Substitutions in a nanobody directed at a RovC-like DNA-binding domain

The target is a bacterial protein annotated as a T6SS transcription factor with a RovC-like DNA-binding domain, and the sequence used may be one domain of it. The site is a largely helical surface that mixes hydrophobic and charged side chains.

Target sequence: MSRSGFKDSPPLTERVNAYDEAHLATYLRLLDAAEEGADWREVVKIVFGLDADADPLRAKHMHDSHLARARWMTEHGYRHLLQPRMQ

Starting nanobody (VHH): QVQLQESGGGLVQPGGSLRLSCAASGFTSGIRIMFWVRQAPGEGREWVSVILVRSGLTYYADSVKGRFTIARDNVKNTLYLLMDSLKSDDTAVYYCAALKLEGPGDDLSTHWGQGTQVTVSS

The two are predicted to dock like this:
Amino acid sequence: MSRSGFKDSPPLTERVNAYDEAHLATYLRLLDAAEEGADWREVVKIVFGLDADADPLRAKHMHDSHLARARWMTEHGYRHLLQPRMQ
Amino acid sequence: QVQLQESGGGLVQPGGSLRLSCAASGFTSGIRIMFWVRQAPGEGREWVSVILVRSGLTYYADSVKGRFTIARDNVKNTLYLLMDSLKSDDTAVYYCAALKLEGPGDDLSTHWGQGTQVTVSS
């Protein structure tokens, strides 16, 4: 899977997957933006390169699904990402 | 360039307590996740505890949950691990590690300290 590619929503798996590993920085940037209270329309432009005015339903879904996965990563998944780096 | 330096290790009796410190210096503004990782003699590295720098959320390995506390002083850029109720199998070199966002892209960097020895022995 290309590191430059985004799906409309992340694959929802019970364990960390290859898409998650390729987009860890994206997840961290989404979490930063959420902590700052950023406007999701600006977030999708900066993070995904999307124009929210062109297709607002798709842009909102893309934002919300990736942010939800990012939060899941902080609770369940992200410690698994470190296992390869610890070796 | 980020440098991490651990301190506070030493020899302690079972049931004792110890506080480890990890001072972060250099270009630290992009650090988002910090860890304590340990390595016992003849074994691989085992993560111990994690803190998310922005939210303050913390996580612990099952083997240390309830006994160890991770904390960070944002002003001093110092990560702590308070270890209570120490057991002989906590004997290990303890490493501080950090994941840092590099610029606006998807670049992450991983930084490790040199480690500090903790020995739990009667």

All structures and binding effects described here come from computation, not measurement. Numbering is sequential along each chain and follows no antibody scheme.

In the starting model, binder I33 and L101 rest against target L28, and binder F35 against target Y78 and L82. Binder R32 and R54 form salt bridges with the acidic patch at target D32 and E36, while the CDR3 backbone hydrogen-bonds to target R29.

Design 1. L52F/D106E alters L52 in CDR2, which lies against target T74, and D106 in CDR3, which grazes target A25. Set against the starting design, the variant is a stronger predicted binder and becomes the running best. F52 reaches target Y78 as well as T74, although binder V50 loses Y78. E106 meets target H23 and hydrogen-bonds to the T26 side chain and the backbone of A25 and T26. Either substitution could account for the gain.

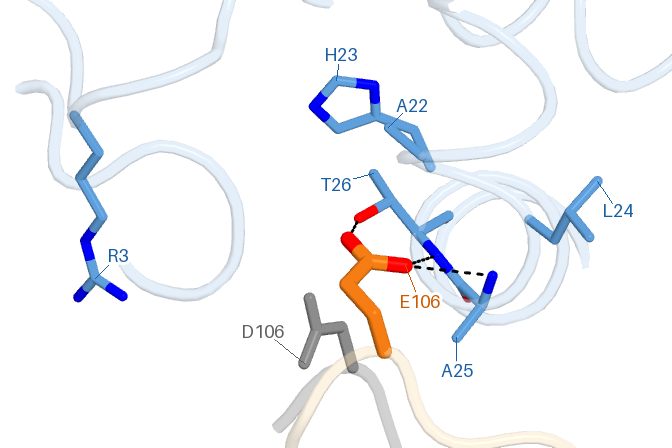
D106E is shown with the old side chain in gray, the new one in orange and target residues, including H23, A25 and T26, in blue. The close-ups each come from a single predicted structure, whose polar contacts are dashed; some don't hold up in repeat predictions, and the text doesn't count them.

Design 2. I33M/A97R changes I33 in CDR1, which contacts target L28 and Y78, and A97 in CDR3, which skims target L82. Predicted binding comes out far weaker than for the running best, and the pair is dropped. M33 keeps only L28, R97 scarcely reaches target L81 and L82, and binder F52 loses Y78. Disturbed hydrophobic packing or a poorly accommodated arginine may be responsible.

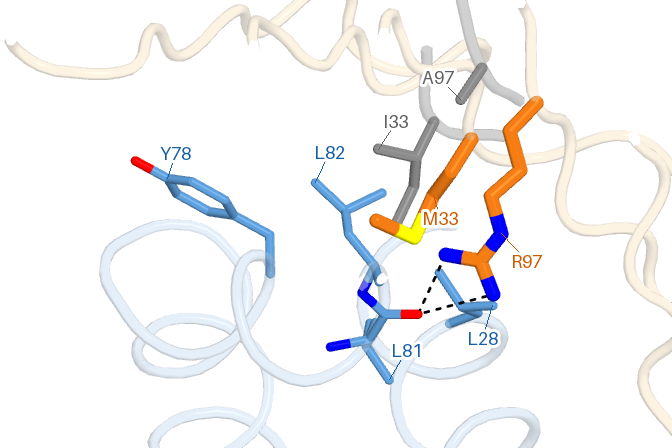
I33M/A97R is shown with target L28, Y78, L81 and L82.

Design 3. E106Q removes the charge from the CDR3 glutamate that engages target H23, A25 and T26. The variant's modelled binding parallels the running best, so E106 stays. Q106 loses the bonds to the target backbone but keeps the H23 contact and the hydrogen bond to the T26 side chain. A negative charge therefore seems unnecessary here.

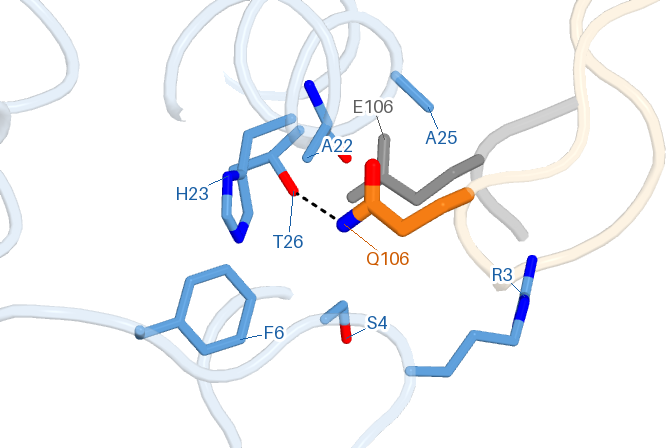
E106Q is shown near target A22, H23, A25 and T26.

Design 4. R32T/R54Y replaces two arginines of the running best. R32 in CDR1 touches target L28 and pairs with D32, and R54 in CDR2 pairs with target D32 and E36. The variant is predicted to be much the weaker binder and is set aside. It has no reliable modelled pose, so its contacts cannot be described. Lost charge pairing is a plausible cause, but the two substitutions cannot be separated.

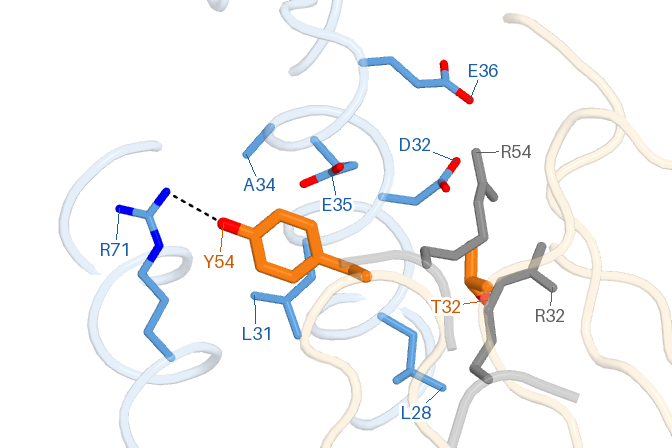
R32T/R54Y is shown with target residues including L28, D32 and E36.

Design 5. L101D puts an aspartate in place of the CDR3 leucine that lies against target A25, L28 and R29. The expected effect on affinity is strongly detrimental, and L101 stays. D101 forms a salt bridge with R29, but binder G105 loses its backbone hydrogen bond to that residue. The new ion pair apparently cannot repay the lost packing and the cost of shielding a carboxylate from water.

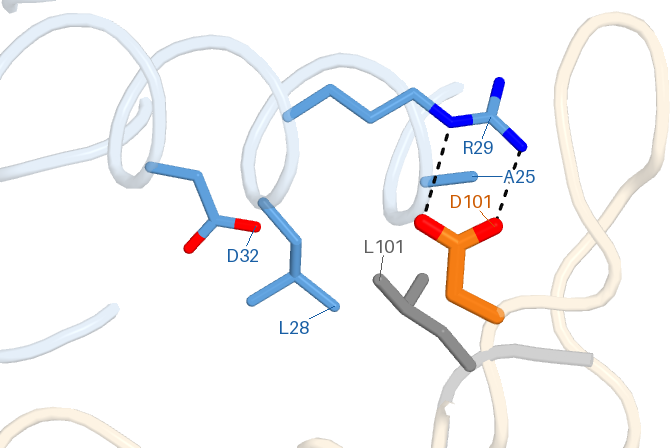
L101D is shown with target A25, L28, R29 and D32.

Design 6. F52T shortens the CDR2 side chain that spans target T74 and Y78. Set against the running best, the variant is a weaker predicted binder and is not kept. T52 retains T74 but not Y78, and binder E106 loses target H23. The aromatic ring probably supplies packing that threonine is too small to provide.

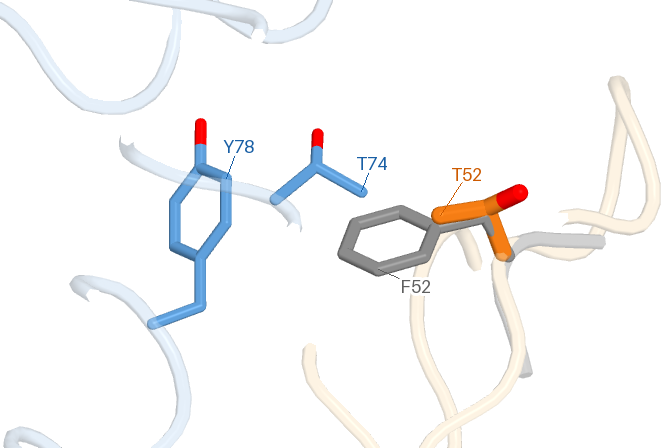
F52T is shown with target T74 and Y78.

Design 7. E106R/T110I changes two CDR3 residues: E106, which engages target H23, A25 and T26, and T110, which has no consistent target contact in this model. Computed binding comes out weaker than for the running best, and the variant is dropped. R106 only brushes target A25 and R29, and I110 finds no steady partner. Loss of the hydrogen bonds at 106 is a likely cause, perhaps with repulsion from R29, although the arginine is not tested alone.

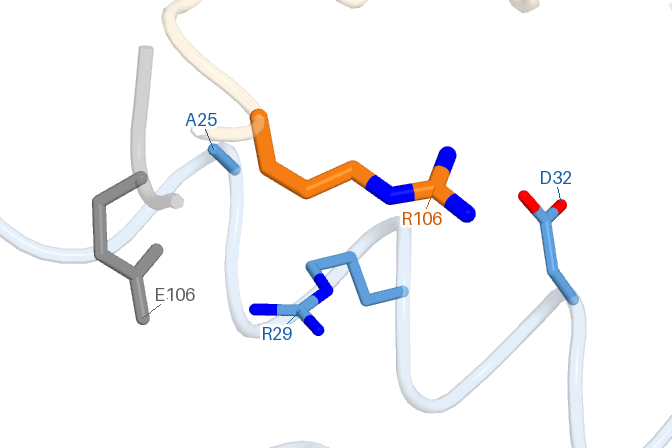
E106R is shown near target A25, R29 and D32, with the old binder laid onto the new pose.

Design 8. I33Y/R54Y places tyrosines at I33, which contacts target L28 and Y78, and at R54, which pairs with target D32 and E36. The variant's predicted binding falls far short of the running best, which stands. No dependable pose emerges. Crowding at 33 and lost charge at 54 are both possible causes. Design 4 shares R54Y, but neither design isolates it.

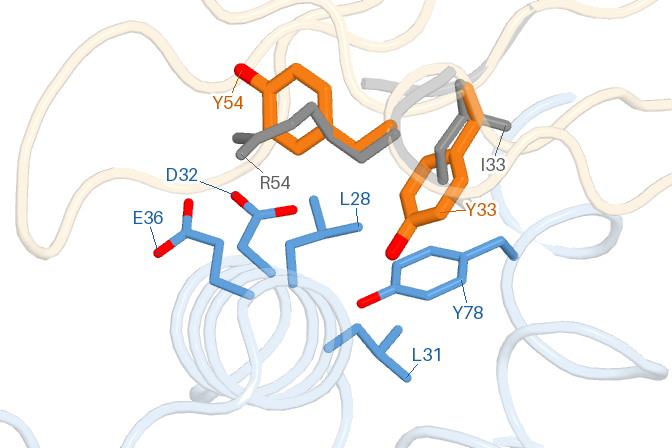
I33Y/R54Y is shown near target L28, D32, E36 and Y78, with the variant laid onto the earlier design's pose.

Design 9. F52Y adds a hydroxyl to the ring that rests on target T74 and Y78 in the running best. The variant is predicted to be neither stronger nor weaker, so F52 stays. Y52 keeps both contacts and adds a hydrogen bond to the T74 backbone. The ring seems to be what matters, with the new bond perhaps only offsetting the hydroxyl's lost bonds to water.

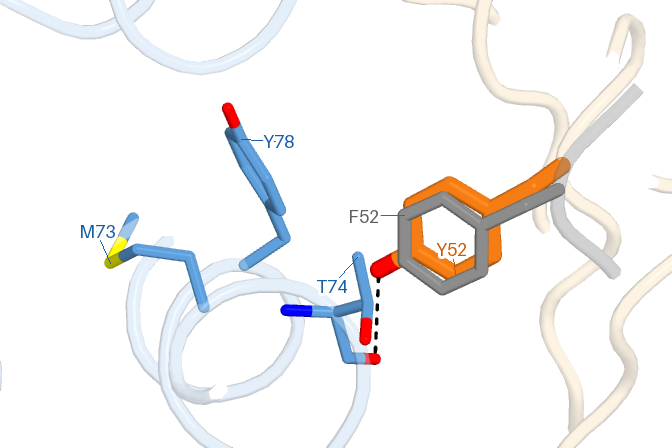
F52Y is shown with target M73, T74 and Y78.

Design 10. F52A/E106V removes both the CDR2 ring lying on target T74 and Y78 and the CDR3 carboxylate bonded to target A25 and T26. The expected effect on affinity is detrimental, and neither substitution is kept. A52 hardly reaches T74, and V106 makes only a glancing contact with A25. Lost packing and lost hydrogen bonds may both contribute.

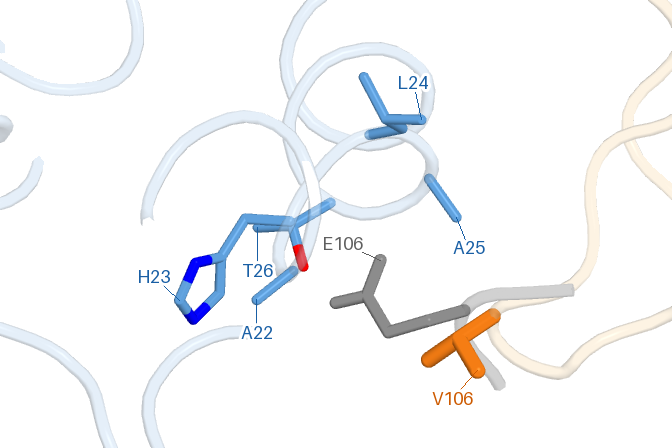
E106V is shown with target A22, H23, L24, A25 and T26.

Design 11. S55I enlarges a CDR2 serine that only grazes target E35. Set against the running best, the variant is a stronger predicted binder and takes its place. I55 lies against E35, binder W47 and V50 gain contact with target Y78, and binder Y59 bonds to the backbone of target T74. Binder I33 loses Y78, and E106 loses its bond to target A25. The larger nonpolar side chain may fill space beside E35, though the other shifts could also matter.

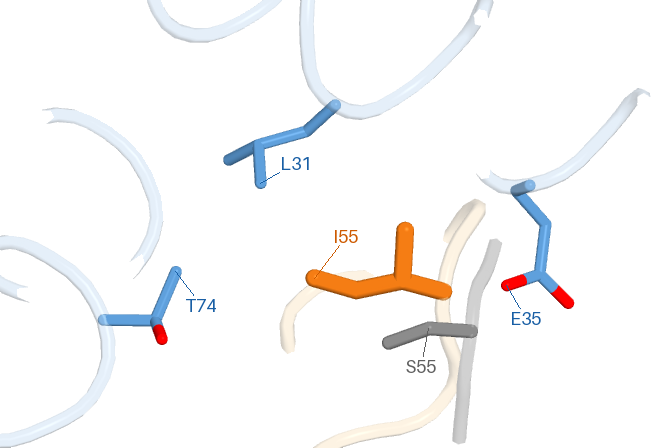
S55I is shown with target L31, E35 and T74.

Design 12. R32A/E106D shortens R32, which touches target L28 and pairs with D32, and E106, which engages target H23 and T26. Modelled binding comes out weaker than for the running best, and the pair is dropped. A32 keeps only L28, and binder R54 also loses its salt bridge to D32, whereas D106 retains the glutamate's contacts. This points toward lost charge pairing, without excluding a cost from E106D.

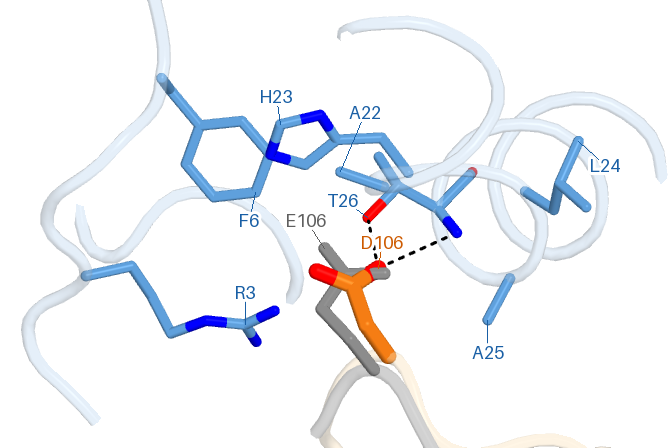
E106D is shown with target residues including H23, A25 and T26.

Design 13. L101M exchanges the CDR3 leucine on target A25, L28 and R29 for a more flexible hydrophobic residue. The variant's computed binding parallels the running best, and L101 stays. M101 touches the same target residues. Together with design 5, this suggests that nonpolar bulk matters more here than exact shape.

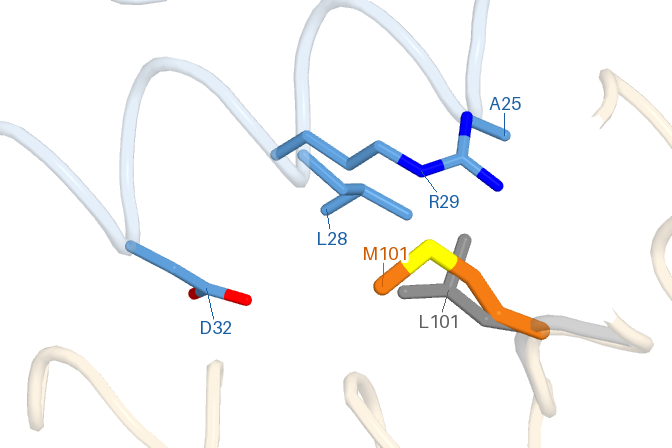
L101M is shown with target A25, L28, R29 and D32.

Design 14. T110I replaces a CDR3 threonine that, in the current running best, touches and hydrogen-bonds to target R85. The variant is predicted to be the stronger binder and is carried forward. I110 gives up R85 and merely brushes target L81, so its own contacts do not explain the gain. Elsewhere, binder I33 regains target Y78 as W47 and V50 lose it, binder F52 reaches target L28, and binder Y59 hydrogen-bonds to target T74. The result supports E106R as the liability in design 7, although the backgrounds differ.

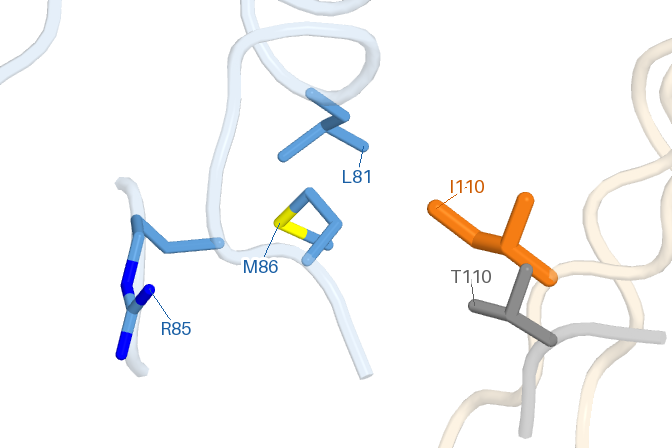
T110I is shown with target L81, R85 and M86.

Design 15. P104Q replaces the CDR3 proline whose backbone hydrogen-bonds to target R29. The expected effect on affinity is detrimental, so P104 stays. Q104 makes only marginal contact with R29, and binder G103 also loses its backbone bond to it. Proline probably holds the loop in a shape that presents its carbonyl groups to the arginine.

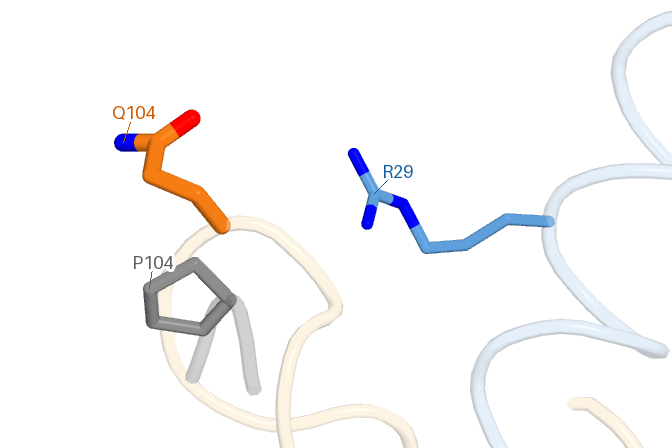
P104Q is shown with target R29.

Design 16. P104G puts glycine in place of the same proline beside target R29. Set against the running best, the variant is a weaker predicted binder and is not kept. G104 has no consistent target contact, and binder G103 again loses its bond to R29. Similar losses with a larger and a smaller residue suggest that backbone restraint matters more than size.

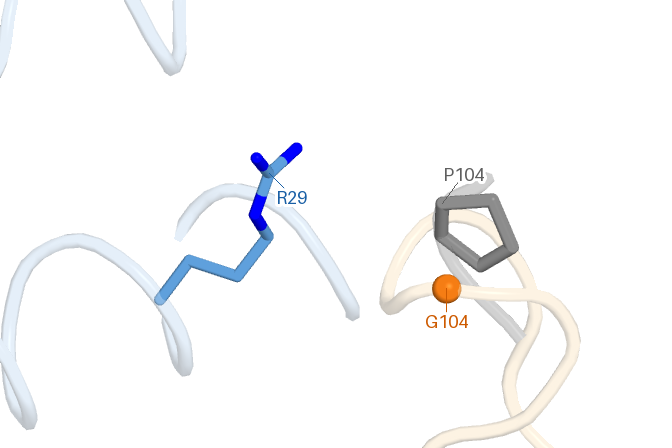
P104G is shown with target R29.

The best design overall is design 14, which carries L52F/S55I/D106E/T110I. It is predicted to bind far more strongly than the starting design, and its interface is modelled with confidence.

Final sequence: QVQLQESGGGLVQPGGSLRLSCAASGFTSGIRIMFWVRQAPGEGREWVSVIFVRIGLTYYADSVKGRFTIARDNVKNTLYLLMDSLKSDDTAVYYCAALKLEGPGEDLSIHWGQGTQVTVSS

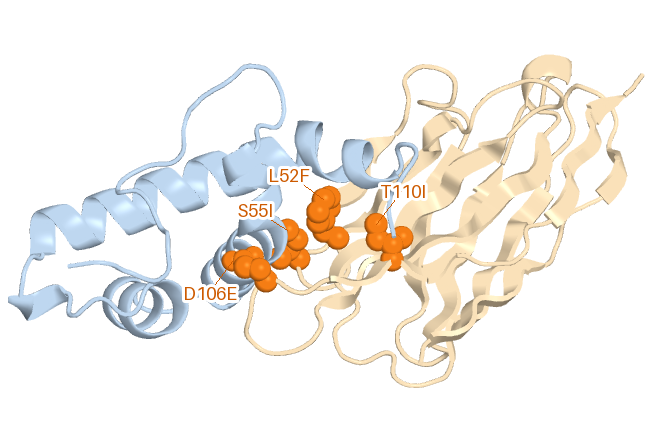
The final complex is shown with the target in pale blue, the binder in pale orange and the side chains that differ from the start as orange spheres.

The predictions favor a binder that covers the target's nonpolar surface around L28 and Y78. Binder position 52 does best with an aromatic ring, either phenylalanine or tyrosine, and position 101 with a hydrophobic side chain such as leucine or methionine. Binder I33 and F35 also cover this surface, although I33 is changed only in pairs and F35 is untested. Isoleucine is favored at binder position 55, beside target L31 and E35, and at 110, for reasons the contacts leave unclear.

Around this packing, the predictions favor matched polar groups. Binder arginines at 32 and 54 face target D32 and E36, with support from paired substitutions only. Glutamate or glutamine at binder position 106 hydrogen-bonds to target T26, and proline at 104 appears to keep the CDR3 backbone bonded to target R29. The changes to avoid in the binder are a small residue at 52, aspartate at 101 and loss of the proline at 104. Less certainly, the predictions also argue against removing either arginine, enlarging I33, adding arginine at 97, or placing arginine or valine at 106.